The target is a phage-baseplate injector protein from the type VI secretion system of Enterobacterales. The site is a patch of loops and neighboring strands, with both charged and nonpolar side chains.

Target sequence: MSGIKFTTGTVSAVDEKTVRVRVRLPELDNLRTAWLEVLQRNTQNNKDYWLPDIGEQVKLLLDPYGDDGVVLGAVYSQVDRPAIASRDKRRVDFADGTFVEYDRKKHAMAIGGEIQTLILTTQGNVHIQTQNATVKASKQLTLSTITEN

The binder, a helical minibinder of 66 residues, starts as: SPYSREYLEIMAIKYEIDIISIKWRLAQDQSNPNKEPEDYEDIARIYRLLPETRAKLAVARAMLAQ

Here is the predicted structure of the unmutated complex.
Amino acid sequence: MSGIKFTTGTVSAVDEKTVRVRVRLPELDNLRTAWLEVLQRNTQNNKDYWLPDIGEQVKLLLDPYGDDGVVLGAVYSQVDRPAIASRDKRRVDFADGTFVEYDRKKHAMAIGGEIQTLILTTQGNVHIQTQNATVKASKQLTLSTITEN
Amino acid sequence: SPYSREYLEIMAIKYEIDIISIKWRLAQDQSNPNKEPEDYEDIARIYRLLPETRAKLAVARAMLAQ
């Protein structure tokens, strides 16, 4: 009888081009799996791309013989904790300190951290409407129209 | 015996499956023409793990035979 094994392991190798990882399984003396697919939200038209790092604890499904399977995602633990734990926030923290957050309790959206370049490009319009706006540049602030001739 | 017959039967099946998985991984690792240092470490780990797992299976089977 074939069945699916649900287990936990630690990422030991990452192949960013094939979107696959190898996982060490404590139950098999930290033997590495084959290259396993990592579940993504969309892959055909909309494309999602998020891979765990080496050392990350992940949950996975394996066939009964462990020769194929899929990594479902990483889990928090007593060792790996979220930087901000609140059900009122939707937040992504990058390892360099960069973050993107919306706080539904304070009604505040923030993008910050170690961002060197922020680019906003549209094919049409940008509308900014607020009671107060502040823009500061330590070197140069340029507002221009561009004429293609 | 501190273990029930049902427990021993389940453990024997587990070890049998583990041996198949370990042998399959060994075959894949050995057939890789582009081995890196970590692949050789995996092969060495398998050579230690396989006889240990076979020993656990043999113990479980011996206890079931009593």
């Amino acid at each position: 009888m074939s069945g699916i094994k649900f287990t936990t392991g630690t990422v030991s190798a990452v192949d960013e081009k094939t979107v696959r990882v190898r996982v060490r399984l404590p139950e098999l003396d930290n033997l590495r799996t084959a290259w396993l697919e990592v579940l993504q939200r969309n892959t055909q038209n909309n494309k999602d791309y998020w891979l765990p790092d080496i050392g990350e604890q992940v949950k996975l499904l394996l066939d009964p013989y462990g020769d194929d399977g899929v990594v479902l995602g990483a889990v928090y633990s007593q060792v790996d904790r979220p930087a901000i734990a609140s059900r009122d926030k939707r937040r992504v923290d990058f390892a360099d300190g960069t973050f993107v957050e919306y706080d539904r309790k304070k009604h505040a959206m923030a993008i910050g951290g170690e961002i060197q370049t922020l680019i906003l490009t549209t094919q049409g319009n940008v509308h900014i409407q607020t009671q107060n706006a502040t823009v500061k540049a330590s070197k140069q602030l340029t507002l221009s129209t561009i004429t293609e001739n | 015996s501190p273990y029930s017959r049902e427990y021993l039967e389940i453990m024997a099946i587990k070890y049998e499956i583990d041996i198949i998985s370990i042998k399959w991984r060994l075959a894949q690792d050995q057939s890789n023409p582009n081995k890196e240092p970590e692949d050789y470490e995996d092969i060495a780990r398998i050579y230690r793990l396989l006889p240990e797992t076979r020993a656990k299976l043999a113990v479980a089977r011996a206890m079931l035979a009593q």

The structures here are computed rather than measured, so every effect on binding is a prediction too.

## Mutant 1

Binder Ile17 grazes target Pro64 and Tyr65, and binder Asp29 pairs with target Arg22, so what does I17G/D29N do? Predicted binding is about the same, and the start remains the running best. Gly17 brushes target Lys5, and Asn29 loses the salt bridge. A new one, from binder Asp18 to Lys5, may compensate.

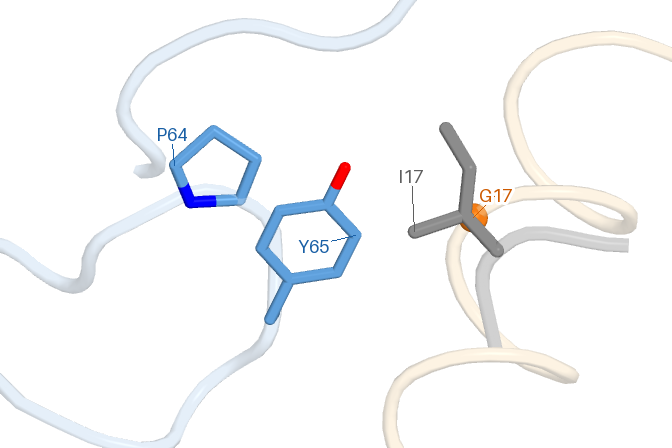
I17G is shown with target Pro64 and Tyr65, the old residue in gray, the new in orange and the target in blue. These views use one predicted model apiece and draw its polar contacts as dashes; only those that persist from model to model count as bonds in the text.

## Mutant 2

Binder Arg45 hydrogen-bonds to the backbone of target Asp29 and rests against Asn30 and Leu31. Does R45K matter? The modelled interface holds level, and arginine stays. Lysine keeps the charge, the hydrogen bond and the Leu31 contact, which probably suffices.

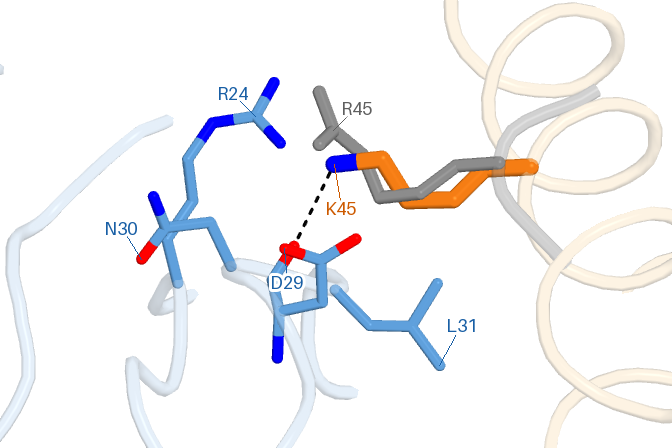
R45K is shown with target Arg24, Asp29, Asn30 and Leu31.

## Mutant 3

What follows from D42M/I46L, given that binder Asp42 pairs with target Arg22, Arg24 and Arg32, and Ile46 touches target Leu31? Predicted binding is weaker, and both mutations are dropped. The mutant cannot be placed reliably. Removing an acid from among arginines is a plausible cause, though I46L may contribute.

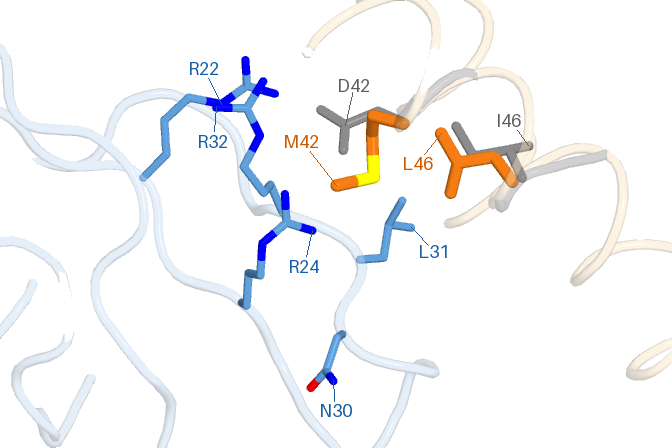
D42M/I46L is overlaid on the earlier pose, near target Arg22, Arg24, Leu31 and Arg32.

## Mutant 4

Binder Trp24 lies against target Asp67. How does W24N fare? The modelled interface improves, making this the running best. Asn24 hydrogen-bonds to Asp67, which also gains a salt bridge from binder Arg25. A small polar group may suit this acidic spot better than a bulky ring.

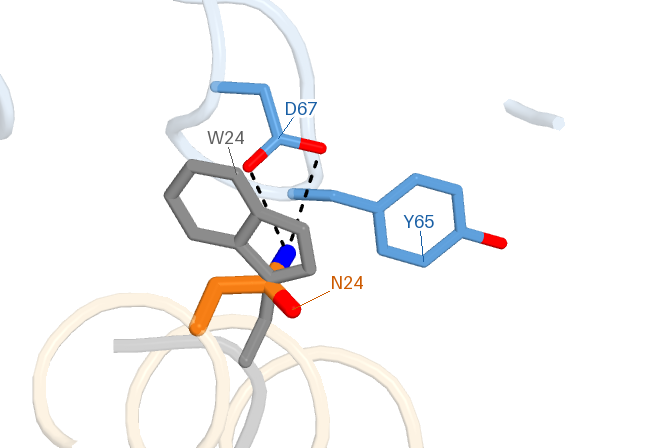
W24N is shown with target Tyr65 and Asp67.

## Mutant 5

What about S21L/I22L, where binder Ser21 contacts target Tyr65 and Ile22 just reaches target Leu31? Predicted binding is far stronger, and both mutations carry forward. Leu21 lightly touches target Lys5, Leu28, Leu31, Leu62 and Pro64, Leu22 still grazes Leu31, and binder Asp18 pairs with Lys5. Leu21 may fill a largely nonpolar hollow, but neither mutation is tested alone.

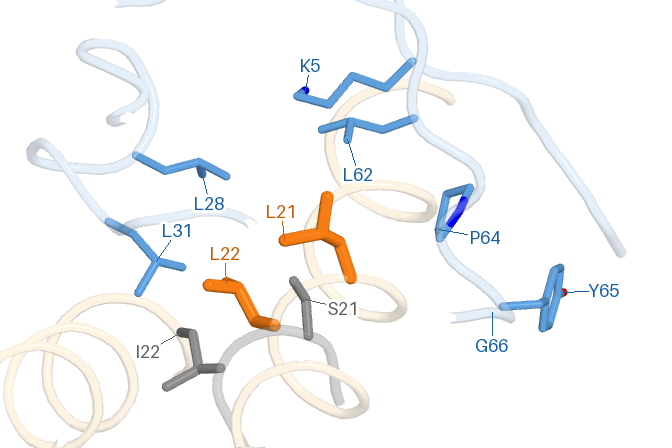
S21L/I22L is shown among target Lys5, Leu28, Leu31, Leu62, Pro64 and Tyr65.

## Mutant 6

Binder Asp39 forms salt bridges with target Arg22 and Arg32, while Ile46 meets target Leu31. What does D39E/I46M bring? It is expected to hurt badly and is set aside. Met46 keeps its contact, but Glu39 scarcely reaches Arg32. The acid's length may matter as well as its charge, although methionine could share the blame.

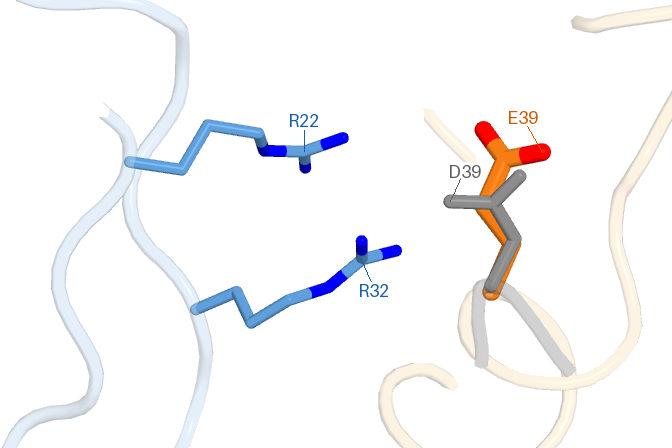
D39E is shown with target Arg22 and Arg32.

## Mutant 7

With binder Ile17 now against target Pro64, and Arg48 paired with target Asp29, what does I17V/R48L do? The modelled interface deteriorates sharply, so the running best stands. Val17 touches target Pro64 and Tyr65, while Leu48 has no lasting partner. The lost salt bridge is a likely cost, though it is not isolated.

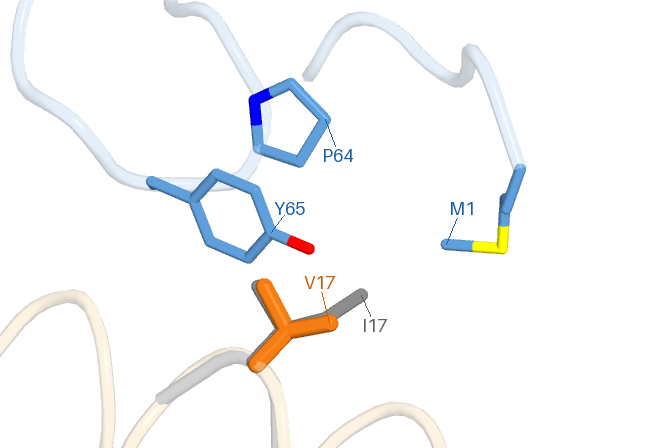
I17V is shown near target Met1, Pro64 and Tyr65, with the old binder overlaid on the new pose.

## Mutant 8

Binder Glu16 makes no consistent contact with the target. What happens with E16Y? Predicted binding is weaker, and glutamate stays. Tyr16 finds no partner either, so the contacts do not explain the result.

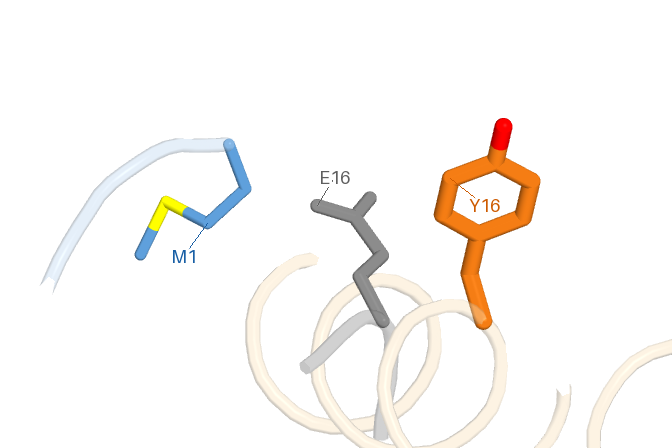
E16Y is shown with target Met1.

## Mutant 9

How does L49N play out, when binder Leu49 leans on target Leu28 and Asp29? The mutation is expected to hurt greatly and is not kept. Asn49 hydrogen-bonds to the Leu28 backbone, while binder Asp42 loses its packing against target Leu31 and Arg32. The polar bond apparently cannot replace the nonpolar contact.

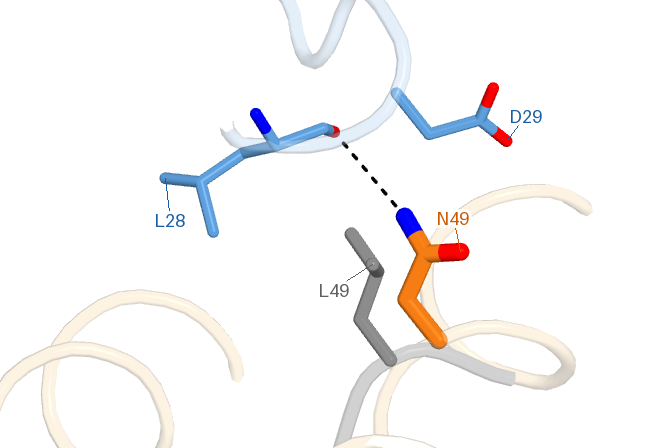
L49N is shown with target Leu28 and Asp29.

## Mutant 10

Binder Lys14 sits near the like charge of target Lys5, and Ile20 covers target Pro64 and Tyr65. Where does K14Y/I20L lead? The modelled interface improves, giving a new running best. Tyr14 lies against Lys5, Leu20 keeps the same partners, and binder Ile17 gains target Gly3, Ile4 and Lys5. Trading repulsion for packing may be part of the reason.

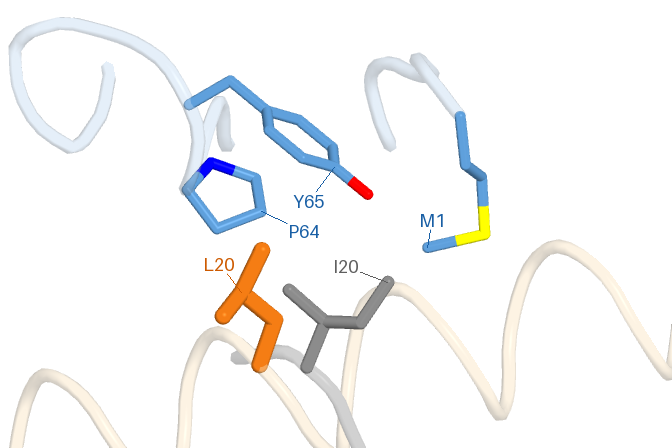
I20L is shown with target Met1, Pro64 and Tyr65.

## Mutant 11

Binder Arg25, close to target Arg22, hydrogen-bonds to the target's Arg32 backbone and touches Thr33 and Ala34. Binder Glu38 pairs with target Arg24 and Arg32. What comes of R25E/E38D? Predicted binding is far weaker, and neither mutation is kept. No dependable pose emerges, so it is only a guess that the shorter side chains miss their partners.

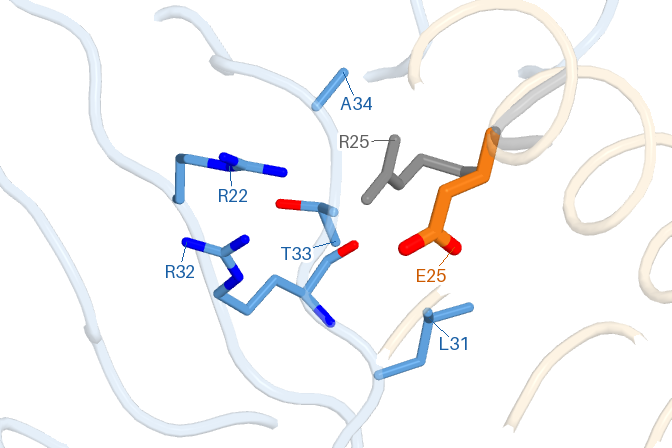
R25E is overlaid on the earlier pose, near target Arg22, Arg32, Thr33 and Ala34.

## Mutant 12

Binder Asp18 pairs with target Lys5 and touches Leu28, while binder Leu20 rests on target Pro64 and Tyr65. What is the effect of D18E/L20F? The modelled interface deteriorates markedly, and the pair is dropped. Glu18 loses the salt bridge, Phe20 loses Pro64, and binder Tyr14 leaves Lys5. One or both larger side chains may displace the helix.

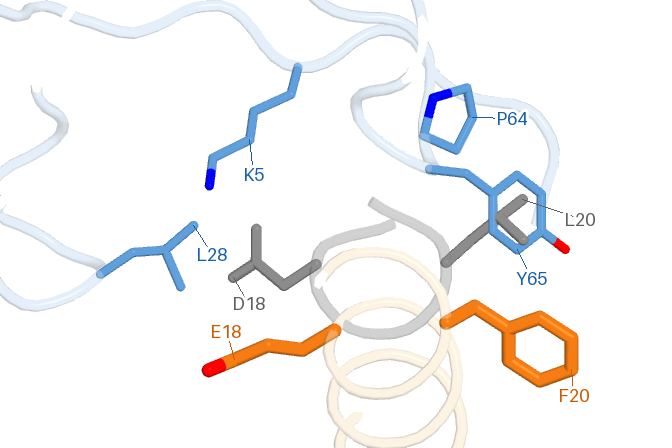
D18E/L20F is shown with target Lys5, Leu28, Pro64 and Tyr65.

## Mutant 13

Binder Gln28 skims target Ala34 and Asp68. Does Q28A make a difference? Predicted binding is essentially unchanged, and glutamine stays. Ala28 holds no contact, suggesting that those light touches add little.

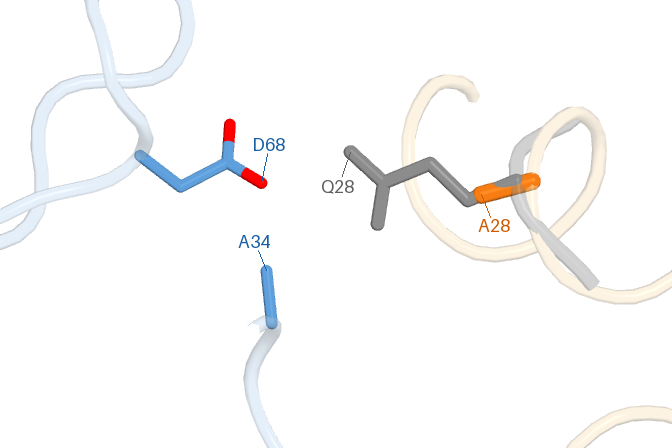
Q28A is shown with target Ala34 and Asp68.

## Mutant 14

What of Y14K/N24H, with binder Tyr14 on target Lys5 and Asn24 now hydrogen-bonded to the target's Pro64 backbone? It is expected to hurt, so the running best stands. His24 touches target Tyr65 and hydrogen-bonds to Asp67, but Lys14 has no partner, and binder Ile17 loses target Gly3, Ile4 and Lys5. These losses may outweigh the gains.

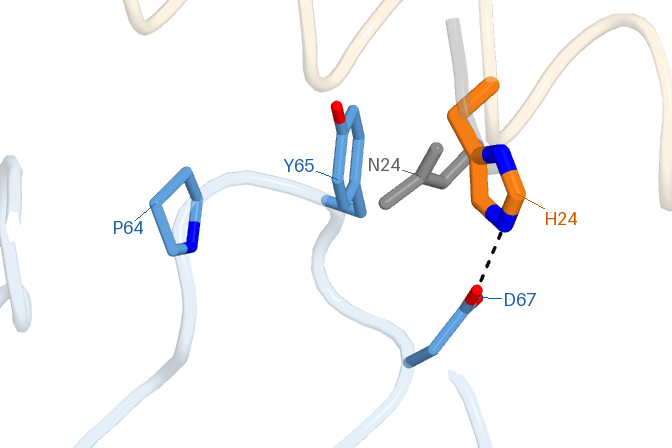
N24H is shown with target Pro64, Tyr65 and Asp67.

## Mutant 15

Binder Ile17 spans target Gly3, Ile4, Lys5 and Pro64, and Leu20 meets target Pro64 and Tyr65. How does I17S/L20I compare? Predicted binding is much weaker, and both mutations are discarded. Ser17 trades its packing for a hydrogen bond to the Pro64 backbone, and Ile20 keeps only Tyr65. Since glycine is tolerated in the first mutant, Ile17 may matter only once it is closely packed.

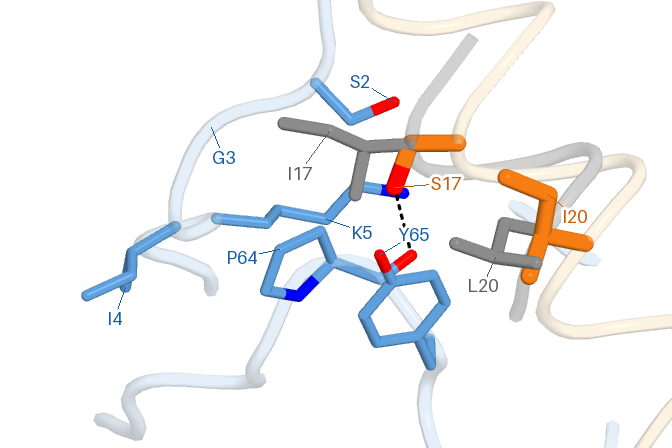
I17S/L20I is shown with target Gly3, Ile4, Lys5, Pro64 and Tyr65.

## Mutant 16

Binder Tyr14 lies against target Lys5, so what does Y14K do alone? The modelled interface deteriorates, and tyrosine stays. Lys14 has no stable contact, binder Ile17 loses target Ile4 and Lys5, and binder Leu20 loses target Pro64. Tyrosine probably helps seat this stretch of helix, and its removal could also explain Y14K/N24H.

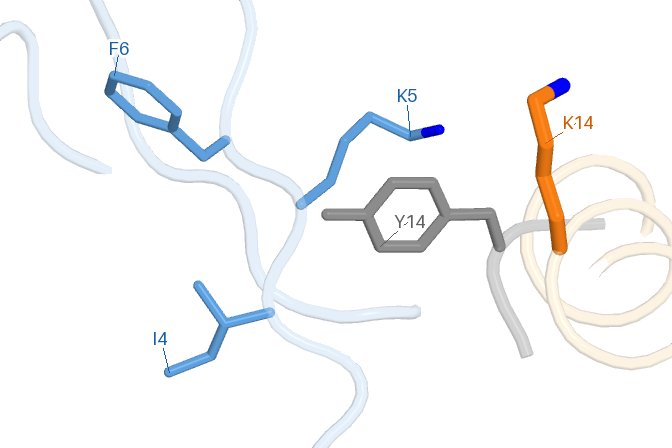
Y14K is shown with target Ile4, Lys5 and Phe6.

## The design as a whole

The overall best carries K14Y/I20L/S21L/I22L/W24N, and its predicted binding is far stronger than the start's, with a confidently modelled interface. Its sequence is: SPYSREYLEIMAIYYEIDILLLKNRLAQDQSNPNKEPEDYEDIARIYRLLPETRAKLAVARAMLAQ

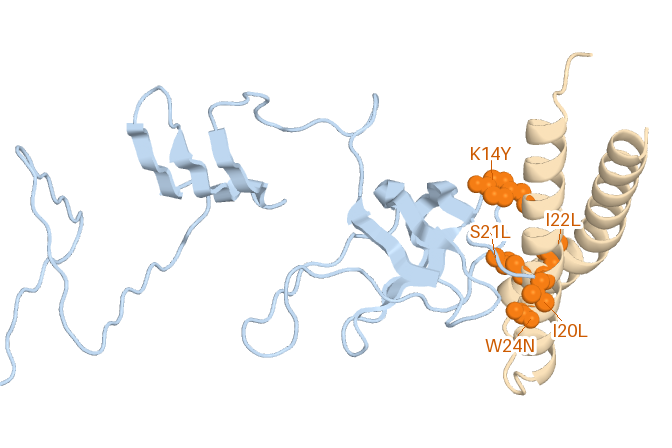
The whole complex shows the target in pale blue and the binder in pale orange, with side chains that differ from the start as orange spheres.

On the binder's first helix, the predictions favor a largely nonpolar face: Tyr14 and Ile17 against the target's N-terminal segment, Leu20 on target Pro64 and Tyr65, and Leu21 on target Leu62. Around it, they favor a short acid at 18 for target Lys5, and Asn24 and Arg25 for hydrogen bonds to the target's backbone.

On the second helix, they favor the acids Glu38, Asp39 and Asp42 around target Arg32, arginine or lysine at 45 and Arg48 near target Asp29, and nonpolar Ile46 and Leu49 on target Leu31 and Leu28.

Single mutations argue against lysine at binder position 14, tyrosine at 16, tryptophan at 24 and asparagine at 49. Paired mutations suggest, less certainly, avoiding a smaller residue at a well-packed position 17, a bulky ring at 20, and the removal or resizing of the charged side chains at 18, 25, 38, 39, 42 and 48.